Design review of a nanobody against a Kordia DUF4174 protein

A methionine on a β-strand stood out in the site on this target, the DUF4174 domain-containing protein from Kordia, because the starting nanobody gathered a cluster of aromatic side chains around it. The site also took in neighboring strand and loop residues and a helical stretch with both charged and nonpolar side chains. The structures and binding effects described here were computed, not measured, and may be mistaken.

Target sequence: MRILCFLIAIVSAMTLQAQDFQNHQWKHRIIIVKGNDAERSSFLVQFHPTKQKELKERKIVIYAVGRTTTLINHADGENPIMFPDVKLPQKYAEMLEEDAVFEILLIGLDGGVKMRKTSTVTPQELYDKIDSMPMRRSELRKNE

Starting nanobody sequence: EVQLVESGGGLVQAGGSLRLSCVASGITLEDRLLAWYRQPPGNERDWVATIYKTEIFYADSVKGRFTVSRDNAKNTLYLQMNSLEPEDTATYYCWDTASGIWGQGTLVTVSS

A model of the two together, with the target as the first chain:
């Protein structure tokens, strides 16, 4: 019993210390994918880590919402940073359609929903949407 | 209940080989998006390899030395590690991307 209580407390403390990674406004563009295991896998494989350069330059993070939620941070490192078993913040959970079985959201740097789909999308479709945004164009000018 | 259990880690000399195993229960590994990650001491988890159906992707640092395979009959994912270097020292984890479930890890130590 005492050993089990220690393990539970350790996991809880690690989860609490990781909460700063979920402060996204003006830092990250957010993709949320909700669906069953097959649908999420089919979507996520398109963004596997060999795509890291393209994802990082667009400051992309991905919430994969299933039985548990995983945050995949492509924005803040040379490799993806994985945060398993996180809570989807309430403000993003409220943006999802309650009745949708499969859903993809793109949330901009300002925290606004920029794209909502109930069928899968390609990386190029997402990149084209992001690249059309004024803040993305400003980023490209500054990185010259 | 979904569980992933890694095994096969240990101490090995530089240039040596190890095969890691990840045994799954509660899910069938066939057709799943699975990955190997590693966490060097005092560092964050780094991506090693990903398998989805018949497609396999490797980090540049392990290409040509590491091989991923899957045995559907044993519901097991493998990582064959050859030509090991001290920089490969880490705890190795398998991960089911769709469910977000990680294994508990297996430690690989490569001595020079």
């Amino acid at each position: 019993m005492r050993i089990l209580c220690f393990l539970i407390a350790i996991v809880s403390a690690m989860t609490l210390q990781a909460q700063d990674f979920q402060n996204h406004q003006w830092k990250h563009r957010i993709i949320i994918v909700k669906g069953n295991d097959a649908e999420r896998s089919s979507f996520l494989v398109q963004f596997h880590p060999t795509k890291q350069k393209e994802l990082k330059e667009r400051k992309i993070v991905i919430y994969a919402v299933g039985r548990t939620t995983t945050l995949i941070n492509h924005a803040d490192g040379e490799n993806p940073i994985m945060f398993p078993d996180v809570k989807l913040p309430q403000k993003y959970a409220e943006m999802l359609e309650e009745d949708a079985v499969f859903e993809i959201l793109l949330i901009g740097l300002d925290g606004g929903v920029k794209m909502r789909k109930t069928s899968t999308v390609t990386p190029q479709e997402l990149y084209d949407k992001i690249d059309s945004m004024p803040m993305r164009r400003s980023e490209l000018r500054k990185n010259e | 209940e979904v569980q992933l259990v890694e095994s096969g880690g240990g101490l090995v000399q530089a240039g040596g080989s190890l095969r890691l195993s990840c045994v799954a229960s509660g899910i069938t590994l066939e057709d799943r998006l699975l990955a190997w990650y590693r966490q060097p001491p005092g560092n964050e988890r780094d991506w090693v390899a990903t398998i989805y159906k018949t497609e396999i992707f490797y980090a540049d640092s392990v290409k040509g030395r590491f091989t991923v395979s899957r045995d559907n009959a044993k519901n097991t994912l493998y990582l064959q590690m050859n030509s090991l270097e001290p920089e490969d020292t880490a705890t190795y984890y398998c991960w089911d991307t769709a469910s977000g479930i990680w294994g508990q890890g297996t430690l690989v130590t490569v001595s020079s």

Numbering runs sequentially along each chain, without an antibody scheme. At the start, binder Y37, W95 and W102 surrounded that methionine, target M82. Binder R32, L33, Y52, T97 and A98 faced the helical stretch from D37 to V45, while binder W47 and F57 lay against the target's H48 to T50 loop.

The first mutant, S99V in CDR3, was a much better predicted binder than the starting nanobody. Serine and valine both made a backbone hydrogen bond to target T68, so the new contacts arose elsewhere: binder Y52 reached target S42, and binder W95 reached target P84. The β-branched valine may have restricted the loop to a shape that seated the interface better, though its own contacts did not explain the gain. This became the working design.

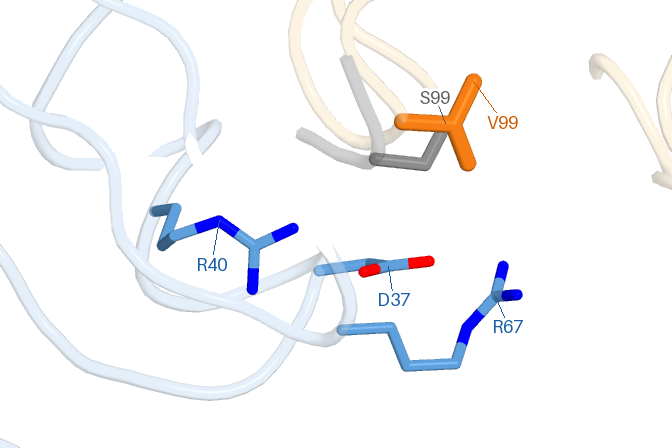
The S99V swap beside target D37, R40 and R67, with the old side chain in gray, the new one in orange and target residues in blue. These views use one predicted model apiece and draw its polar contacts as dashes; the text counts only contacts that most of the models share.

Next door in CDR3, A98G was predicted to impair binding severely. Glycine kept the backbone hydrogen bond to target R40 but gave up alanine's packing against target D37, and binder W95 lost touch with target P84. With its neighbors unchanged, removing the methyl group seemed to cost contact without returning any. The working design kept A98.

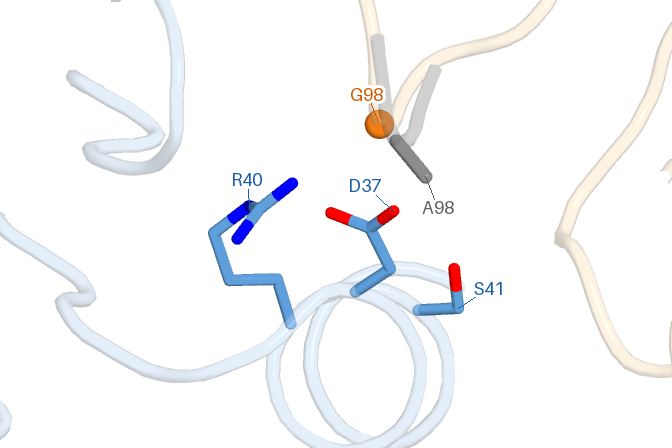
The A98G swap with target D37, R40 and S41.

The CDR3 swap T97M gave a large predicted loss. Threonine had rested against target L44, whereas methionine only grazed it, and the backbone hydrogen bond from binder V99 to target T68 disappeared. The longer side chain perhaps could not settle in these surroundings without disturbing the loop, and it was set aside.

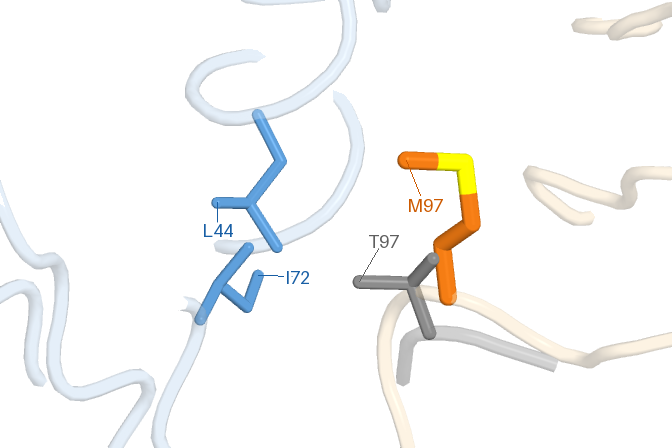
The T97M swap with target L44 and I72.

A mutant combining R32N and L33V in CDR1 with Y52K in CDR2 was a far poorer predicted binder. In the working design, R32 formed a salt bridge with target D37, L33 covered target S41, L44 and V45, and Y52 lay on target S41, S42 and V45. The mutant could not be placed reliably on the target. All three swaps altered the face presented to the helix, so none could be blamed individually, and the combination was dropped.

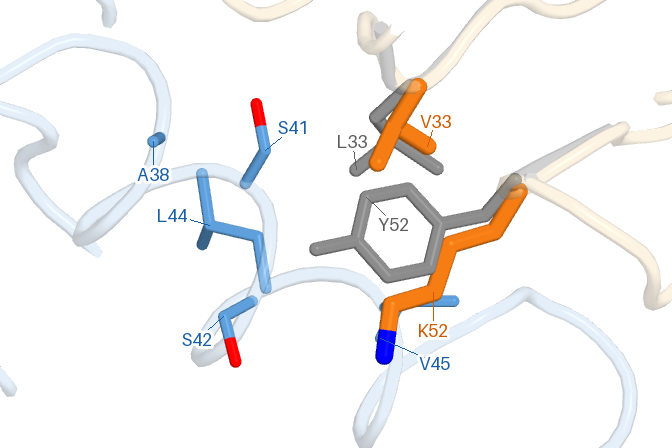
L33V and Y52K, laid onto the earlier design's pose, with target A38, S41, S42, L44 and V45.

A98D in CDR3 was computed to be strongly unfavorable. Alanine had sat against target D37 while making its backbone hydrogen bond to target R40, and the aspartate mutant yielded no dependable complex. A larger, negatively charged side chain beside the acidic D37 could have brought both crowding and repulsion. Alanine stayed.

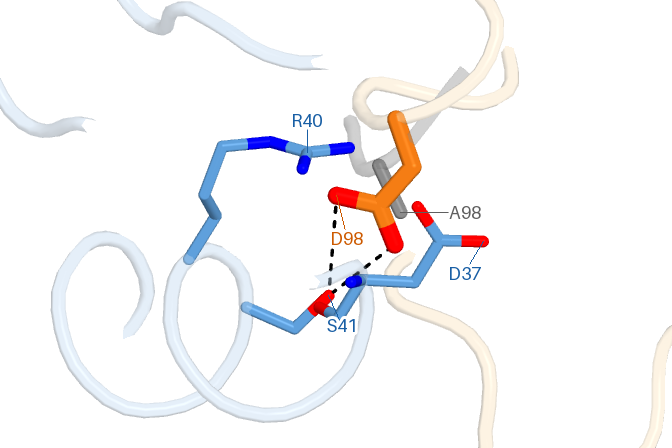
The A98D swap beside target D37, R40 and S41.

With Y52W in CDR2, predicted binding was greatly reduced. Tryptophan touched the same target residues as tyrosine, S41, S42 and V45, so the contacts offered no explanation. The larger ring found no new partner on the helix, and the working design retained tyrosine.

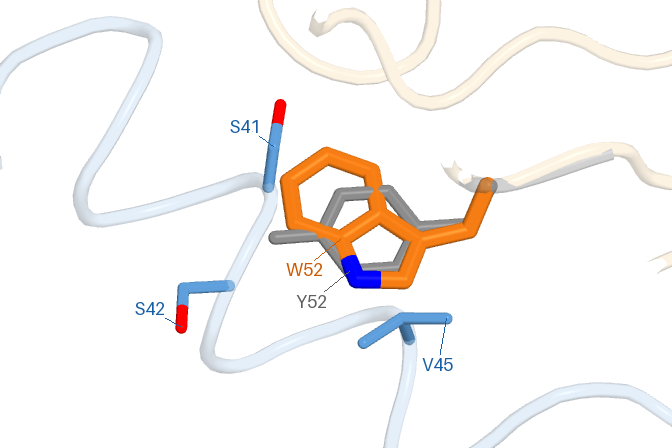
The Y52W swap with target S41, S42 and V45, the old binder laid onto the new pose.

Swapping one residue in each CDR, as L33N, F57N and V99Y, produced a large predicted loss. The nanobody shifted, and N33 touched only target V45, where leucine had also covered S41 and L44. Binder N57 kept target H48 and added T50. Binder Y99 traded the backbone hydrogen bond to target T68 for a hydrogen bond to D37 and packing against D37 and R67.

Elsewhere, binder E44, R45 and W47 picked up target I81, P84 and N79, respectively. However, binder R32 lost its salt bridge, W47 left target T50, and Y52 left target S41. The new contacts apparently did not compensate. A polar amide facing the nonpolar part of the helix was one plausible cost, but the swaps were not separated, and none was carried forward.

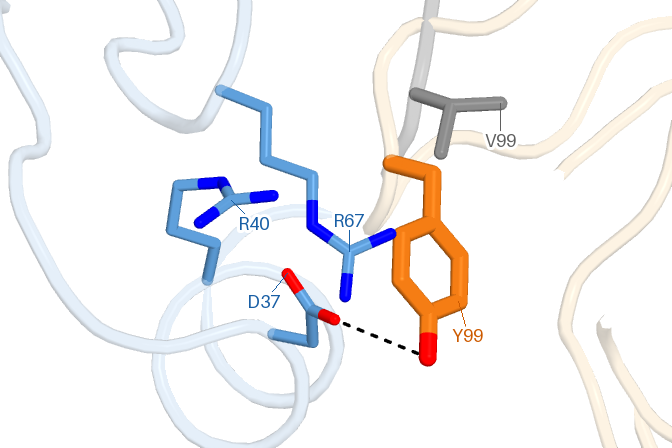
The V99Y swap with target D37, R40 and R67.

G100Q in CDR3 made a much poorer predicted binder. Glycine had only brushed target T70, P84 and D85, yet with glutamine there was no trustworthy placement of the nanobody. Glycine takes up little room and allows backbone angles that other residues disfavor, and either property might have mattered here. It remained in the working design.

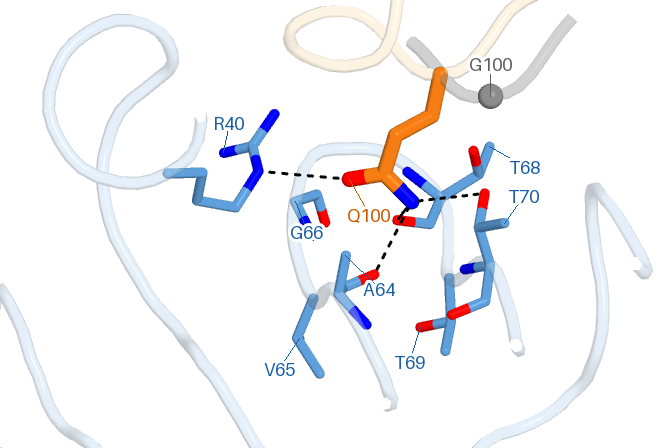
The G100Q swap with target R40, A64, V65, G66, T68, T69 and T70.

The CDR2 swap F57L was predicted to impair binding markedly. Phenylalanine had leaned on target H48, while the leucine mutant's position on the target was too uncertain to interpret. Since leucine is also hydrophobic, the result suggested that the flat ring or its longer reach mattered against histidine. F57 was kept.

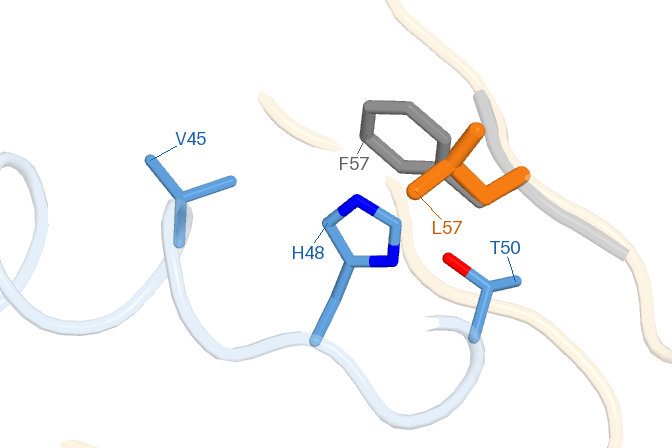
The F57L swap, laid onto the earlier design's pose, with target V45, H48 and T50.

R32N in CDR1, this time alone, was predicted to improve binding. It removed the salt bridge to target D37, and asparagine made no persistent contact in its place, so the contacts did not account for the gain. An exposed salt bridge can return little once the costs of shedding water and immobilizing arginine are paid, which may have applied here. The result also cast suspicion on L33V or Y52K in the earlier combination. The working design now carried R32N and S99V.

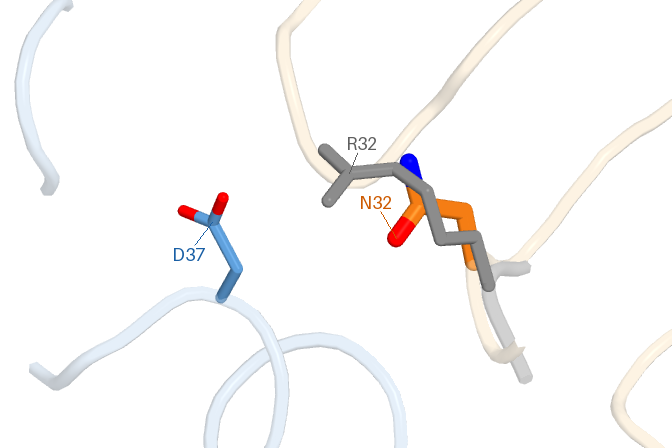
The R32N swap beside target D37.

At the base of CDR3, W95I was computed to be highly unfavorable. Tryptophan had spanned target T70, M82 and P84, but isoleucine reached only M82. Binder T97 gained contact with target M82, and binder A98 moved from target D37 to S41, while binder D46 and W47 lost their hydrogen bonds to target N79. The broad indole ring probably bridged the strand surface in a way that a compact aliphatic side chain could not. Tryptophan stayed.

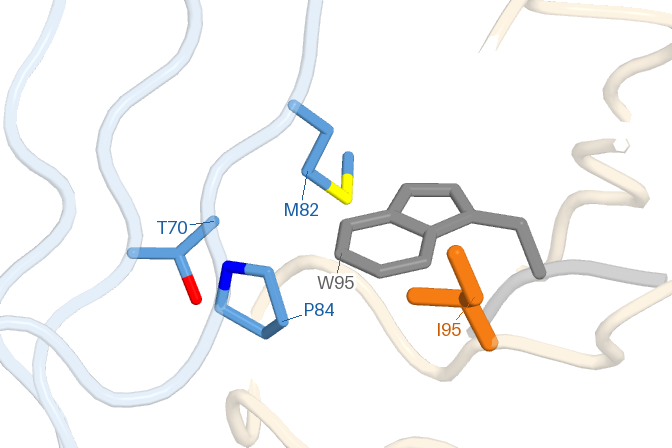
The W95I swap with target T70, M82 and P84.

Predicted binding was sharply reduced by L33A in CDR1. Leucine had covered target S41, L44 and V45, and no reliable complex emerged for the alanine mutant. Shortening this side chain with no other change probably left the nonpolar patch on the helix poorly covered. The working design was unchanged.

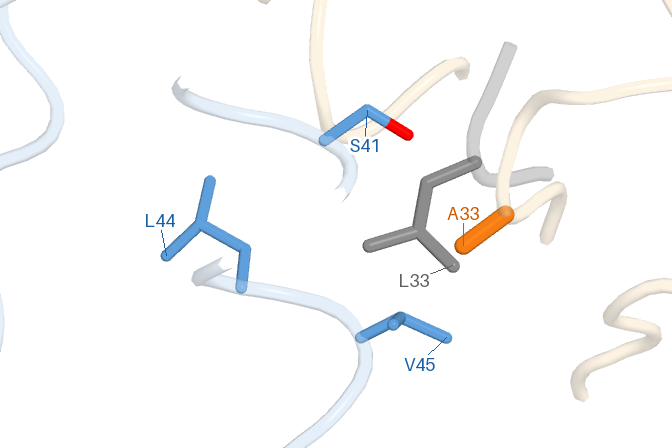
The L33A swap with target S41, L44 and V45.

The mutant joining L33A, T97M and A98G was a better predicted binder than the working design. The nanobody settled into a shifted pose in which A33 gave up leucine's contacts with target L44 and V45, but stayed against S41 and added a backbone hydrogen bond to it. Binder M97 lay against target L44, whereas threonine had by then only skimmed L44 and I72. Binder G98 lost the packing against target D37 but made backbone hydrogen bonds to both R40 and S41. Binder V2 also met target R67, and binder R45 met target M82 and P84. The hydrogen bonds from binder D46 and W47 to target N79 were lost, as was the contact of binder Y52 with target S41.

Each swap had caused a large predicted loss alone, although T97M and A98G had been tried before R32N was adopted. A reasonable inference was that the smaller residues at 33 and 98 let the backbone approach the helix, while methionine took over the covering of L44. All three entered the working design together.

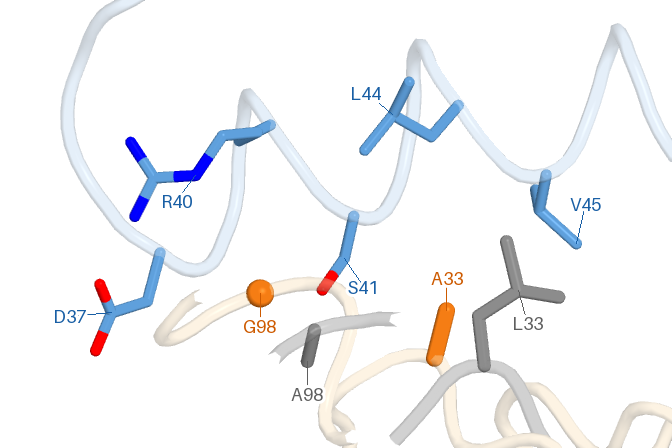
L33A and A98G with target D37, R40, S41, L44 and V45.

Together, N32R in CDR1, F57Y in CDR2 and M97L in CDR3 gave a large predicted loss. Arginine restored the salt bridge to target D37, tyrosine kept phenylalanine's contact with target H48, and leucine touched target V45 as well as L44. The pose moved, however. Although binder W95 regained target P84, binder A33 lost its backbone hydrogen bond to target S41, V2 parted from target R67, and R45 parted from target M82. The disturbed fit may have outweighed the local gains, but no single swap could be held responsible. None was kept.

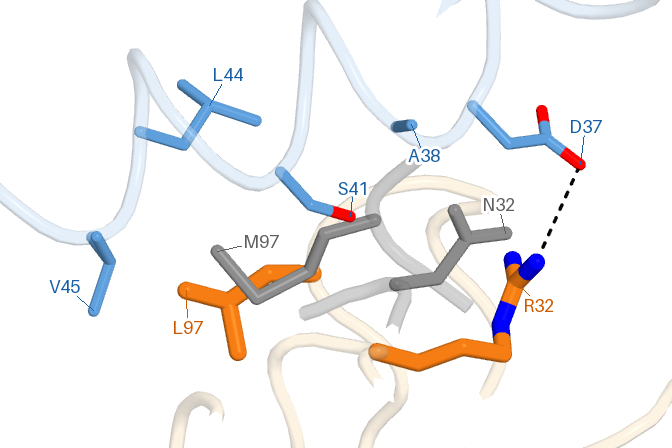
M97L and N32R with target D37, A38, S41, L44 and V45.

G98N in CDR3 was computed to be very unfavorable. Glycine had made backbone hydrogen bonds to target R40 and S41, and the asparagine mutant could not be positioned with confidence. Taken with A98D, this suggested that space beside the helix was limited even for an uncharged side chain. Glycine was retained.

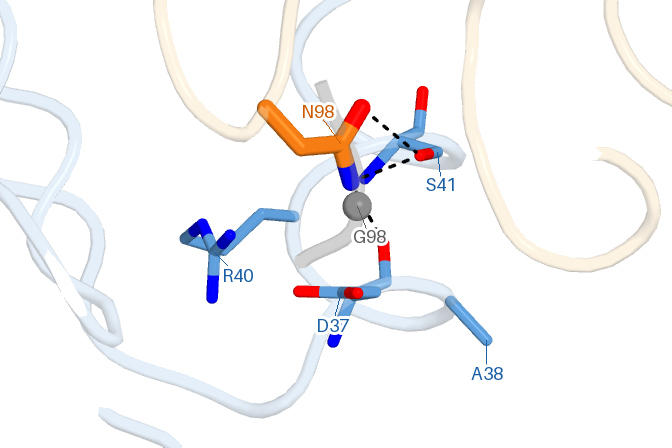
The G98N swap with target D37, A38, R40 and S41.

The best design overall carried R32N, L33A, T97M, A98G and S99V. It was a far better predicted binder than the starting nanobody, and its interface was modelled with confidence.

Final nanobody sequence: EVQLVESGGGLVQAGGSLRLSCVASGITLEDNALAWYRQPPGNERDWVATIYKTEIFYADSVKGRFTVSRDNAKNTLYLQMNSLEPEDTATYYCWDMGVGIWGQGTLVTVSS

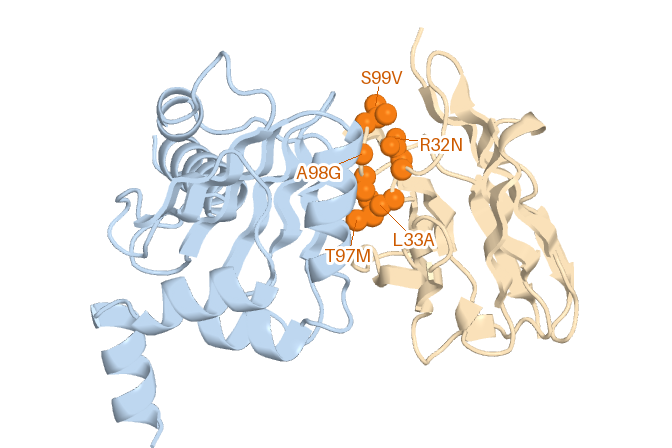
The whole final complex, with the target in pale blue, the binder in pale orange and the side chains that differ from the start as orange spheres.

On this target, the predictions favored aromatic cover over the strands, above all binder W95, which finally lay against target T70, I72 and M82. Binder Y37, R45 and W102 also met M82, and binder W47 covered target P49 and T50, though these were never varied. The predictions likewise preferred phenylalanine at binder 57 against target H48, and tyrosine at binder 52 against target S42 and V45.

Along the helix, they favored a close backbone fit to target R40 and S41, with alanine at binder 33, glycine at 98 and methionine at 97 reaching target L44, adopted as a set. Binder V99 and G100 suited the adjacent loop, ending with backbone-to-backbone hydrogen bonds to target R67 and T68. At binder 32, neutral asparagine was preferred to a salt-bridging arginine. The predictions argued against aspartate or asparagine at 98, glutamine at 100, tryptophan at 52, aliphatic replacements for the rings at 57 and 95, and changing 33, 97 or 98 in isolation.